Designing a minibinder against a PRC-barrel domain protein

The site posed a mixed chemical problem: lysines and an arginine, polar amides and exposed backbone lay beside a loop carrying a small hydrophobic patch. A binder had to cover that patch while finding partners for the polar groups around it. The target was a PRC-barrel domain-containing protein from Candidatus Magasanikbacteria, and the binder was a helical, 80-residue minibinder. All structures and outcomes here were computed, and none was tested by experiment.

Target sequence: MLLQFSKLKNLPVFTQSGIKLGQIFDIEIDLDSQSILRYVVKRGIVSRETLLIHRGQVVVITDEKIIVEDAVVKDGRTMKIKEAVVQPATGISARE

Starting binder sequence: MSLSKRLFEESLREIDRIIATVKPSQRGRLLDEREDFVEEVRGMLREVKDERERVRAMRIAGRKILEMFNDIAENLRRRQ

Co-folded model of the target and the binder:
């Protein structure tokens, strides 16, 4: 069964116990294997919290939702990334 | 009424218009997301007291919530 990214984007993500983690914002593809490595999940609209969920933590994908292992919040394989505020740089730091 | 609250109410009116474009039997996901959005904004307003920060947050959230609701509604309509 195939799912277009336009239909994957914004799918809600839940743990097996029913805790909502957010919705799909993006995916990360491993270029060597041409496969999805991680799912980028945004927790909310106001929150800037972003979760990276490894494909091995996914239990099931349907056209309505994604279910992941409960251990996703306790396992070191899941990374939390907050969007950084990019400030204008002056002088030497701007050359990089 | 504060500007941040007016922006919030405007966003709710806009997403309710989007919900109305979907058949009643398919509105469940959108109504769930609406509830989550309301609770998230109320949480932000309890924690952020500076009106300028509230307005900035609501302008960003308003654009994001409309994009999200339009995407979900479009996908739901295509199933019909």
């Amino acid at each position: 069964m195939l799912l277009q990214f336009s239909k994957l984007k914004n799918l809600p993500v839940f743990t097996q116990s029913g805790i909502k983690l957010g919705q799909i914002f993006d995916i990360e593809i491993d270029l060597d294997s041409q496969s999805i490595l991680r799912y980028v999940v945004k927790r909310g609209i106001v929150s800037r919290e972003t979760l990276l969920i490894h494909r091995g933590q996914v239990v099931v994908i349907t056209d309505e939702k994604i279910i992941v292992e409960d251990a996703v919040v306790k396992d070191g394989r899941t990374m939390k990334i907050k969007e950084a505020v990019v400030q204008p740089a002056t002088g030497i730091s701007a050359r990089e | 009424m504060s500007l941040s609250k007016r922006l919030f109410e405007e966003s709710l009116r806009e997403i309710d218009r989007i919900i109305a474009t979907v058949k009643p039997s398919q509105r469940g996901r959108l109504l769930d997301e609406r509830e989550d959005f309301v609770e998230e904004v109320r949480g932000m307003l309890r924690e952020v007291k500076d009106e300028r920060e509230r307005v900035r947050a609501m302008r960003i959230a308003g654009r994001k919530i409309l994009e999200m609701f339009n995407d979900i509604a479009e996908n739901l309509r295509r199933r019909q």

The binder met the target through its second helix (including positions 29 to 44) and its third (including 56 to 79). Every swap was in the binder, and each variant was built on and compared with the running best, initially the starting design.

Variant 1. Once R29→M was introduced, the predicted interaction weakened. On helix 2, R29 had hydrogen-bonded to the backbone of target N10 and rested against target P12. Methionine kept the proline contact but had no donor for the backbone. That loss probably explained the decline, which came even though binder E33 gained a hydrogen bond to target Q23.

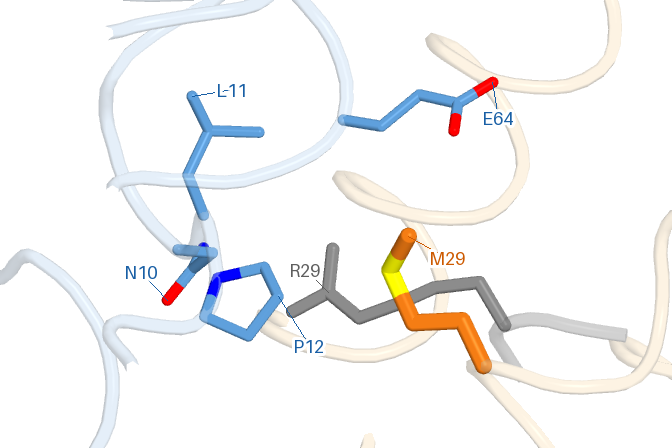
R29→M near target N10, L11, P12 and E64, with the old side chain in gray, the new one in orange and target residues in blue. In every panel, a dashed line is a polar contact in that particular model; the description keeps to bonds found in a majority of the models.

Variant 2. Four swaps were made together: M44→Y/K64→L/I72→L/N75→E. The predicted outcome for binding was a steep decline. M44, K64 and I72 had lain against target V46, I45 and N10 respectively, while N75 had hydrogen-bonded to the backbone of target S6 and touched K7. The variant could not be placed reliably, so no single swap could be blamed.

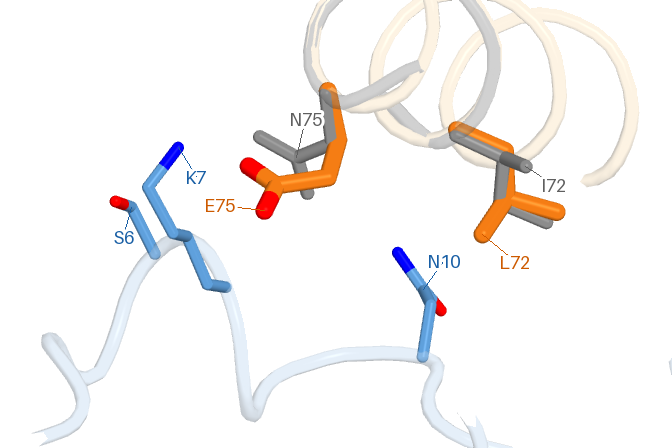
N75→E and I72→L, laid onto the earlier pose, with target S6, K7 and N10.

Variant 3. The predicted affinity for R29→M/I72→Y was severely compromised, and no dependable binding arrangement emerged. Both original residues had contacted target N10. Because R29→M alone had cost less, the bulky tyrosine on helix 3 may have added to the damage.

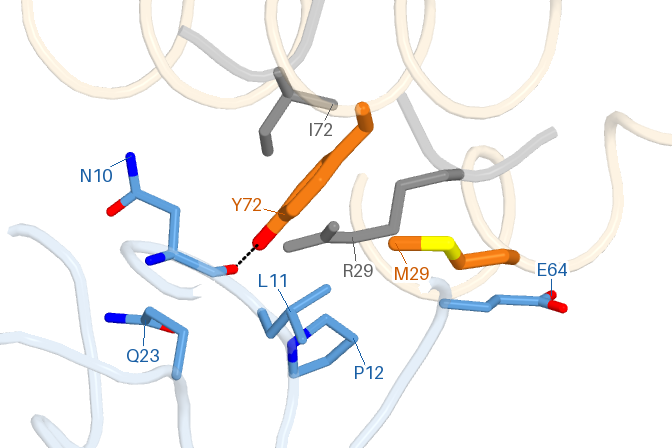
R29→M and I72→Y with target N10, L11, P12, Q23 and E64.

Variant 4. In the model, K64→V/M68→Y seemed unfavorable to binding. On helix 3, valine still met target I45, as the lysine had, and tyrosine covered target N10, Q23 and I45, as the methionine had. With the same partners before and after, the contacts did not explain the drop.

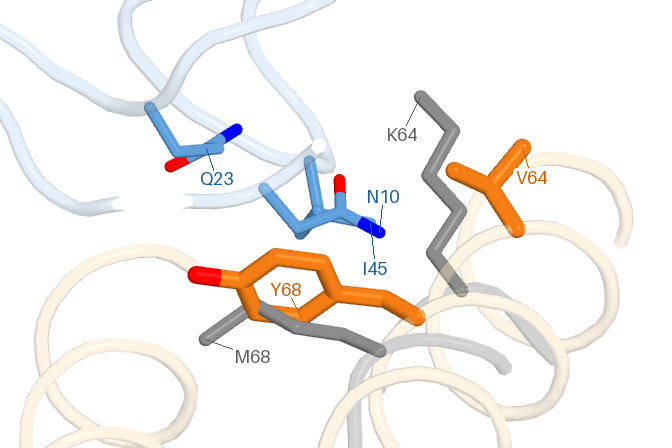
M68→Y and K64→V with target N10, Q23 and I45.

Variant 5. With R29→Y/E33→Q/A61→V/M68→A in place, the predicted interaction weakened sharply, leaving no trustworthy pose. The swaps replaced the arginine bonded to target N10, removed the charge that E33 had paired with target K20, enlarged a residue at the edge of target I45 and V46, and cut back the methionine over target N10, Q23 and I45. Their effects could not be separated.

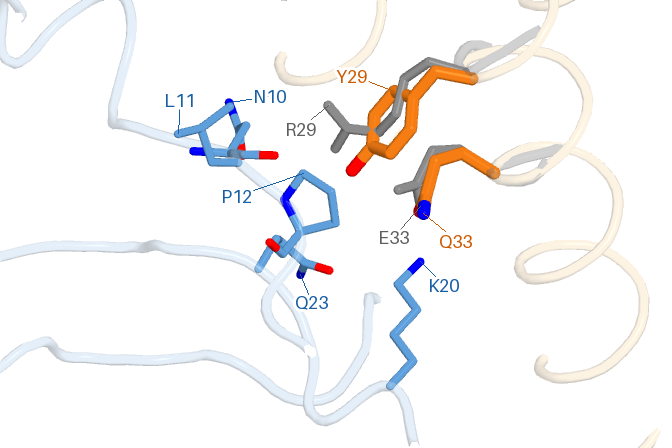
R29→Y and E33→Q, laid onto the earlier pose, with target N10, L11, P12, K20 and Q23.

Variant 6. A single swap was made on helix 2, E40→S, and the computed outcome was a decline in binding. The glutamate had lain along target G44, I45 and V46 and hydrogen-bonded to the backbone of I45, V46 and S47. A carboxylate is well suited to accepting bonds from a run of backbone NH groups. Serine, apparently too short to take over, only grazed target V46 and S47.

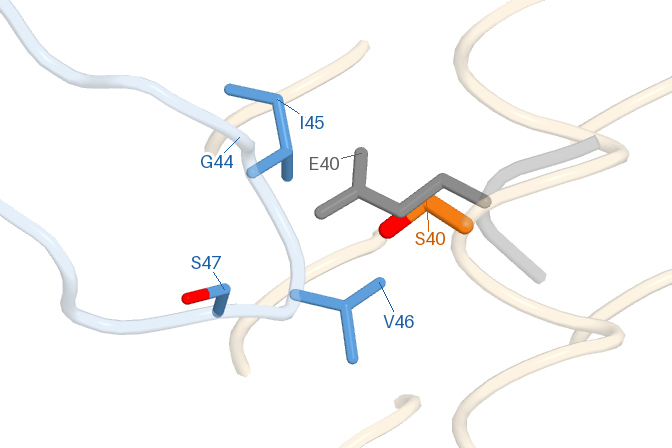
E40→S beside target G44, I45, V46 and S47.

Variant 7. Predicted affinity for F37→V was essentially unaltered. The phenylalanine on helix 2 had pressed against target I45, which valine hardly reached. Close packing from this position therefore appeared dispensable, but the swap offered no gain and was not kept.

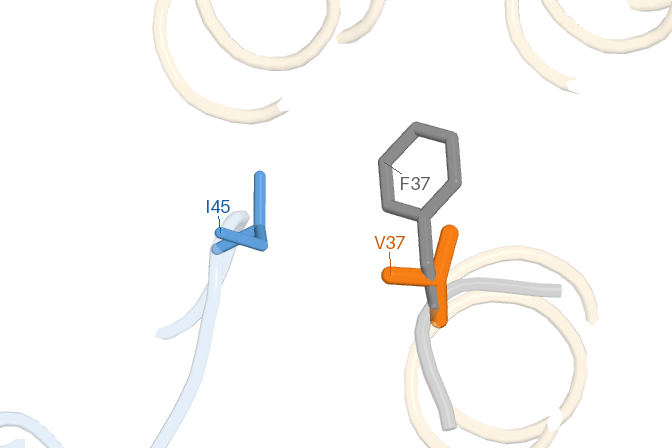
F37→V beside target I45.

Variant 8. Placed in the running best, M68→N appeared favorable to predicted binding. Methionine had simply rested against target N10, Q23 and I45. Asparagine gave up the N10 contact, stayed against I45 and hydrogen-bonded to Q23, and binder E33 also gained a bond to that glutamine. An amide probably suited this polar neighbor better than a greasy side chain did. The swap was carried forward.

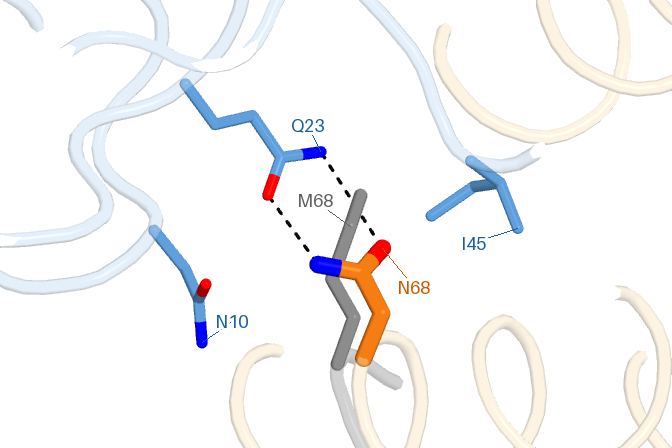
M68→N with target N10, Q23 and I45.

Variant 9. Once K64→R/R78→Q was introduced, the modelled interaction strengthened. R64 kept the lysine's contact with target I45 and added a hydrogen bond to its backbone, though it sat near the like charge of target R48. Late in helix 3, Q78 replaced a positive charge close to target K7 with a hydrogen bond to it. Binder R79 lost its packing against target E64. Either swap could have supplied the gain, and both were kept.

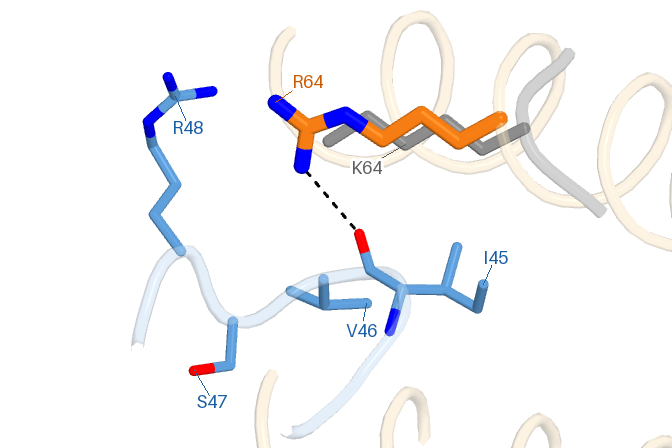
K64→R with target I45, V46, S47 and R48.

Variant 10. The binder received D36→E/E40→Q, and the predicted outcome was a large decline in binding. E36 preserved the salt bridge to target K20 and added packing against it. Q40 still bonded to the backbone of target I45 and V46 but lost the bond to S47 and the packing against I45, while binder R64 lost its bond to the I45 backbone. The contacts pointed to the missing carboxylate at 40, although the swap was not tested alone.

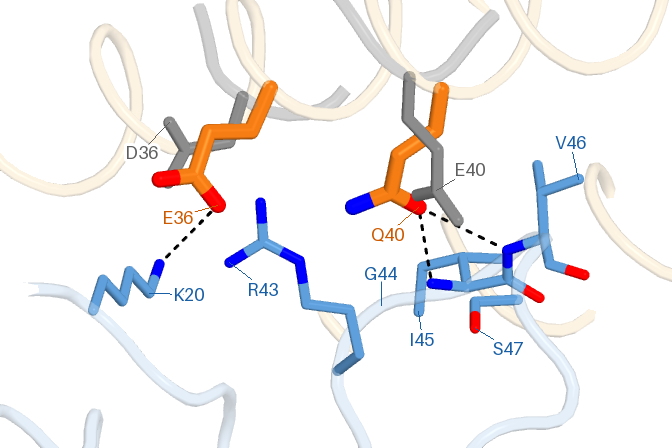
E40→Q and D36→E with target K20 and the stretch from R43 to S47.

Variant 11. Computed affinity for E33→H/A61→I/R64→W/D71→E was badly compromised, and the model settled on no convincing complex. E33 had bonded to target K20 and Q23, and R64 to the backbone of target I45. A61 and D71 had made only glancing contacts. Lost polar bonds and extra bulk beside the loop were both plausible causes.

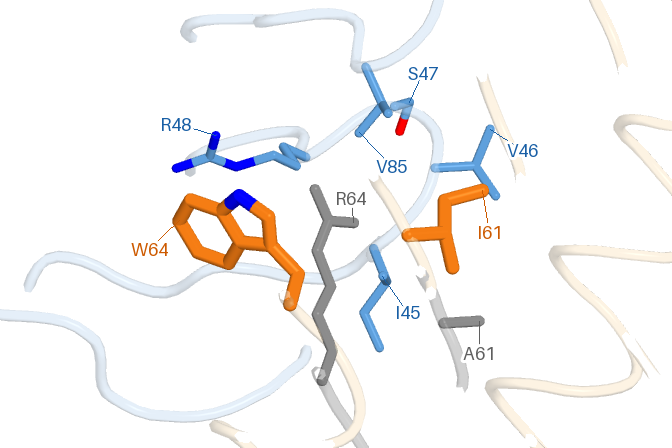
R64→W and A61→I with target I45, V46, S47, R48 and V85.

Variant 12. The swap I60→E seemed inconsequential for predicted binding. Neither side chain at this helix 3 position held a lasting contact with the target, which fitted the result. The running best stayed as it was.

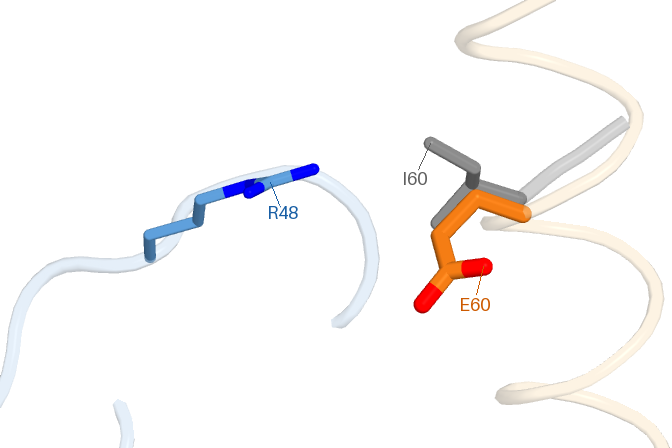
I60→E with target R48.

Variant 13. After F37→Y/R42→K/I60→E/I65→V was introduced, the predicted interaction strengthened. Y37 and V65 lay against target I45, like their predecessors. Binder position 42 stayed out of steady contact, and E60 just brushed target R48. That pairing of opposite charges may have helped, but I60→E alone had made little difference, and the contacts did not account for the gain. All four swaps were carried forward.

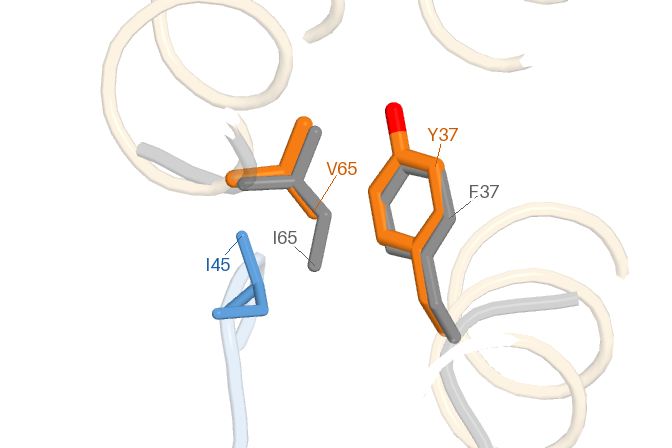
F37→Y and I65→V around target I45.

Variant 14. The swaps R29→M/E40→Q/A61→G/R79→F were made together. The modelled outcome was a severe decline in binding, with no reliable placement of the binder. R29 and E40 had both gripped target backbone, R79 had formed a salt bridge with target E64, and A61 had skimmed target I45 and V46. Glycine can also loosen a helix, so several causes were possible.

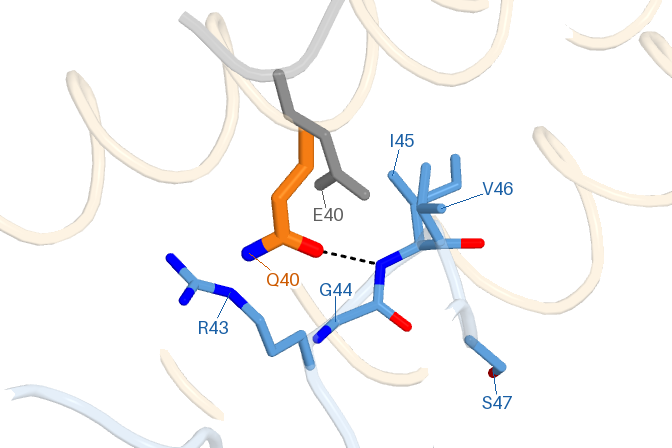
E40→Q with target R43, G44, I45, V46 and S47.

Variant 15. Expected affinity for R29→K/E33→Y/Y37→F/E40→R was heavily compromised. The binder moved to a different pose, and these helix 2 positions left target N10, P12, K20, Q23 and the I45 loop. K29 formed a salt bridge with target E69, Y33 met target Q16 and V59, and F37 met target S17. R40 bonded to the backbone of target S17 and lay against S17 and I19. Losing both glutamates probably spoiled the fit to the original site.

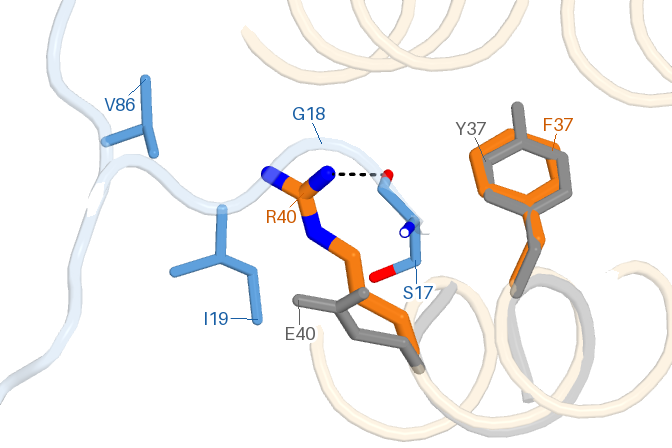
E40→R and Y37→F, with the old binder laid onto the new pose, near target S17, G18, I19 and V86.

Variant 16. When placed in the running best, R29→D seemed strongly unfavorable to predicted binding, and the pose became uncertain. Aspartate is short and negative, and cannot donate the hydrogen bond that arginine had made to the backbone of target N10. It was also a poor candidate for covering target P12, which methionine had at least still done.

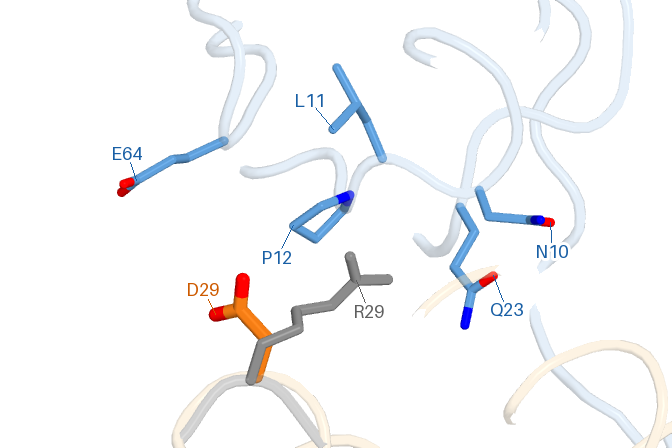
R29→D, laid onto the earlier pose, with target N10, L11, P12, Q23 and E64.

Variant 17. Once E33→L/E40→Q/E60→Y/R64→Q was introduced, the computed interaction weakened greatly and no credible pose remained. The swaps removed acids that had faced target K20 and Q23, the I45 loop and R48, along with the arginine bonded to the backbone of target I45. The combined loss of polar partners was a likely cause.

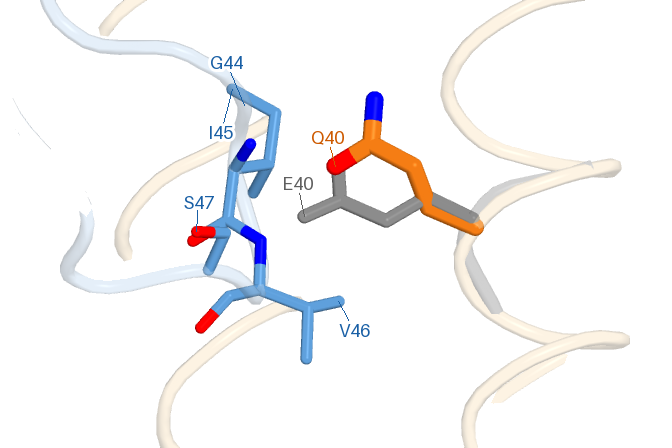
E40→Q, laid onto the earlier pose, with target G44, I45, V46 and S47.

Variant 18. One swap was made, N68→A, and the predicted outcome was a large decline in binding. Alanine lost the hydrogen bond to target Q23 and made only faint contact with target N10 and I45. Binder E33 also lost its bond to Q23, and new contacts from binder D71 and I72 to target N10 did not compensate. This suggested that asparagine both filled the space beside I45 and supported the bonding around Q23.

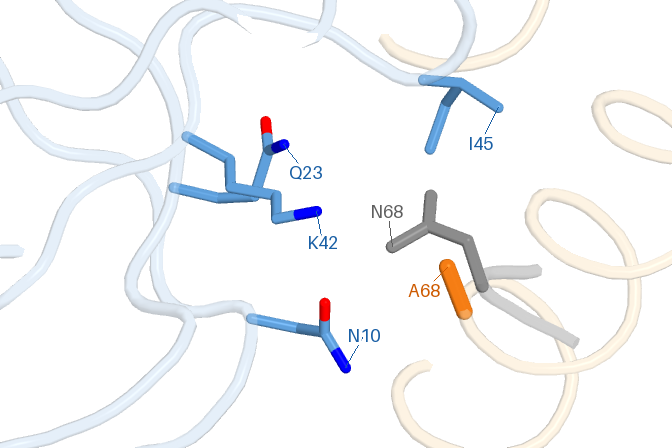
N68→A with target N10, Q23, K42 and I45.

Variant 19. Predicted affinity for E33→Q/D71→E was greatly compromised. Q33 traded the salt bridge with target K20 for a hydrogen bond and no longer bonded to target Q23. E71, where aspartate had scarcely touched target N10, bonded to it and formed a salt bridge with target K9. Binder I72 also met target N10, and binder R29 shifted its packing from target P12 to L11. The losses at 33 may have outweighed these additions, but neither swap was isolated.

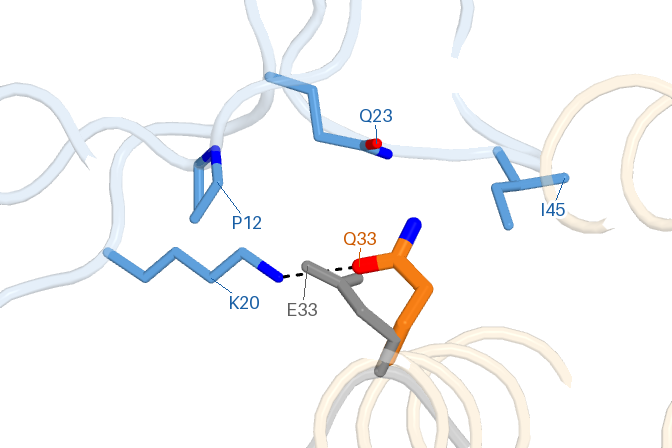
E33→Q with target P12, K20, Q23 and I45.

The best design overall was variant 13, which differed from the start by F37→Y/R42→K/I60→E/K64→R/I65→V/M68→N/R78→Q. It was predicted to bind far better than the starting design, with a confidently modelled interface.

Final binder sequence: MSLSKRLFEESLREIDRIIATVKPSQRGRLLDEREDYVEEVKGMLREVKDERERVRAMREAGRRVLENFNDIAENLRQRQ

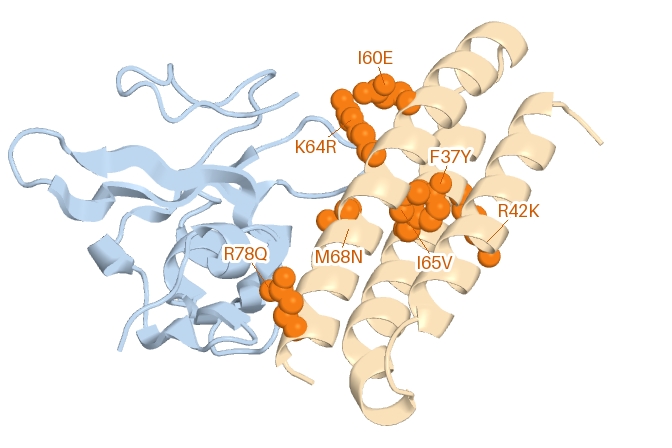
The final complex, with the target in pale blue, the binder in pale orange and the side chains that differ from the start as orange spheres.

For this target, the predictions favored precise polar partners around a modest hydrophobic contact. Single swaps gave the clearest evidence for three binder positions: a long donor, arginine, at 29 for the backbone of target N10; glutamate at 40 for the backbone of target I45 to S47; and asparagine at 68 for target Q23.

With less direct support, they favored acids at binder 33 and 36 facing target K20, arginine at 64 for the backbone of target I45, and neutral glutamine at 78 beside target K7. Binder Y37, V65 and M44 covered target I45 and V46, although position 37 tolerated a smaller side chain. At the end of helix 3, N75 bonded to the backbone of target S6 and R79 paired with target E64, but neither was tested alone.

The predictions argued against replacing R29, shortening E40 or trimming N68 to alanine. Every variant that removed the charge at binder 33 or 40 fared worse, as did combinations that put large aromatics at 44, 64, 68 or 72, though other swaps usually shared the blame. The favored designs kept the backbone hydrogen bonds and the pairing with target K20 and Q23, which new contacts elsewhere did not make up for.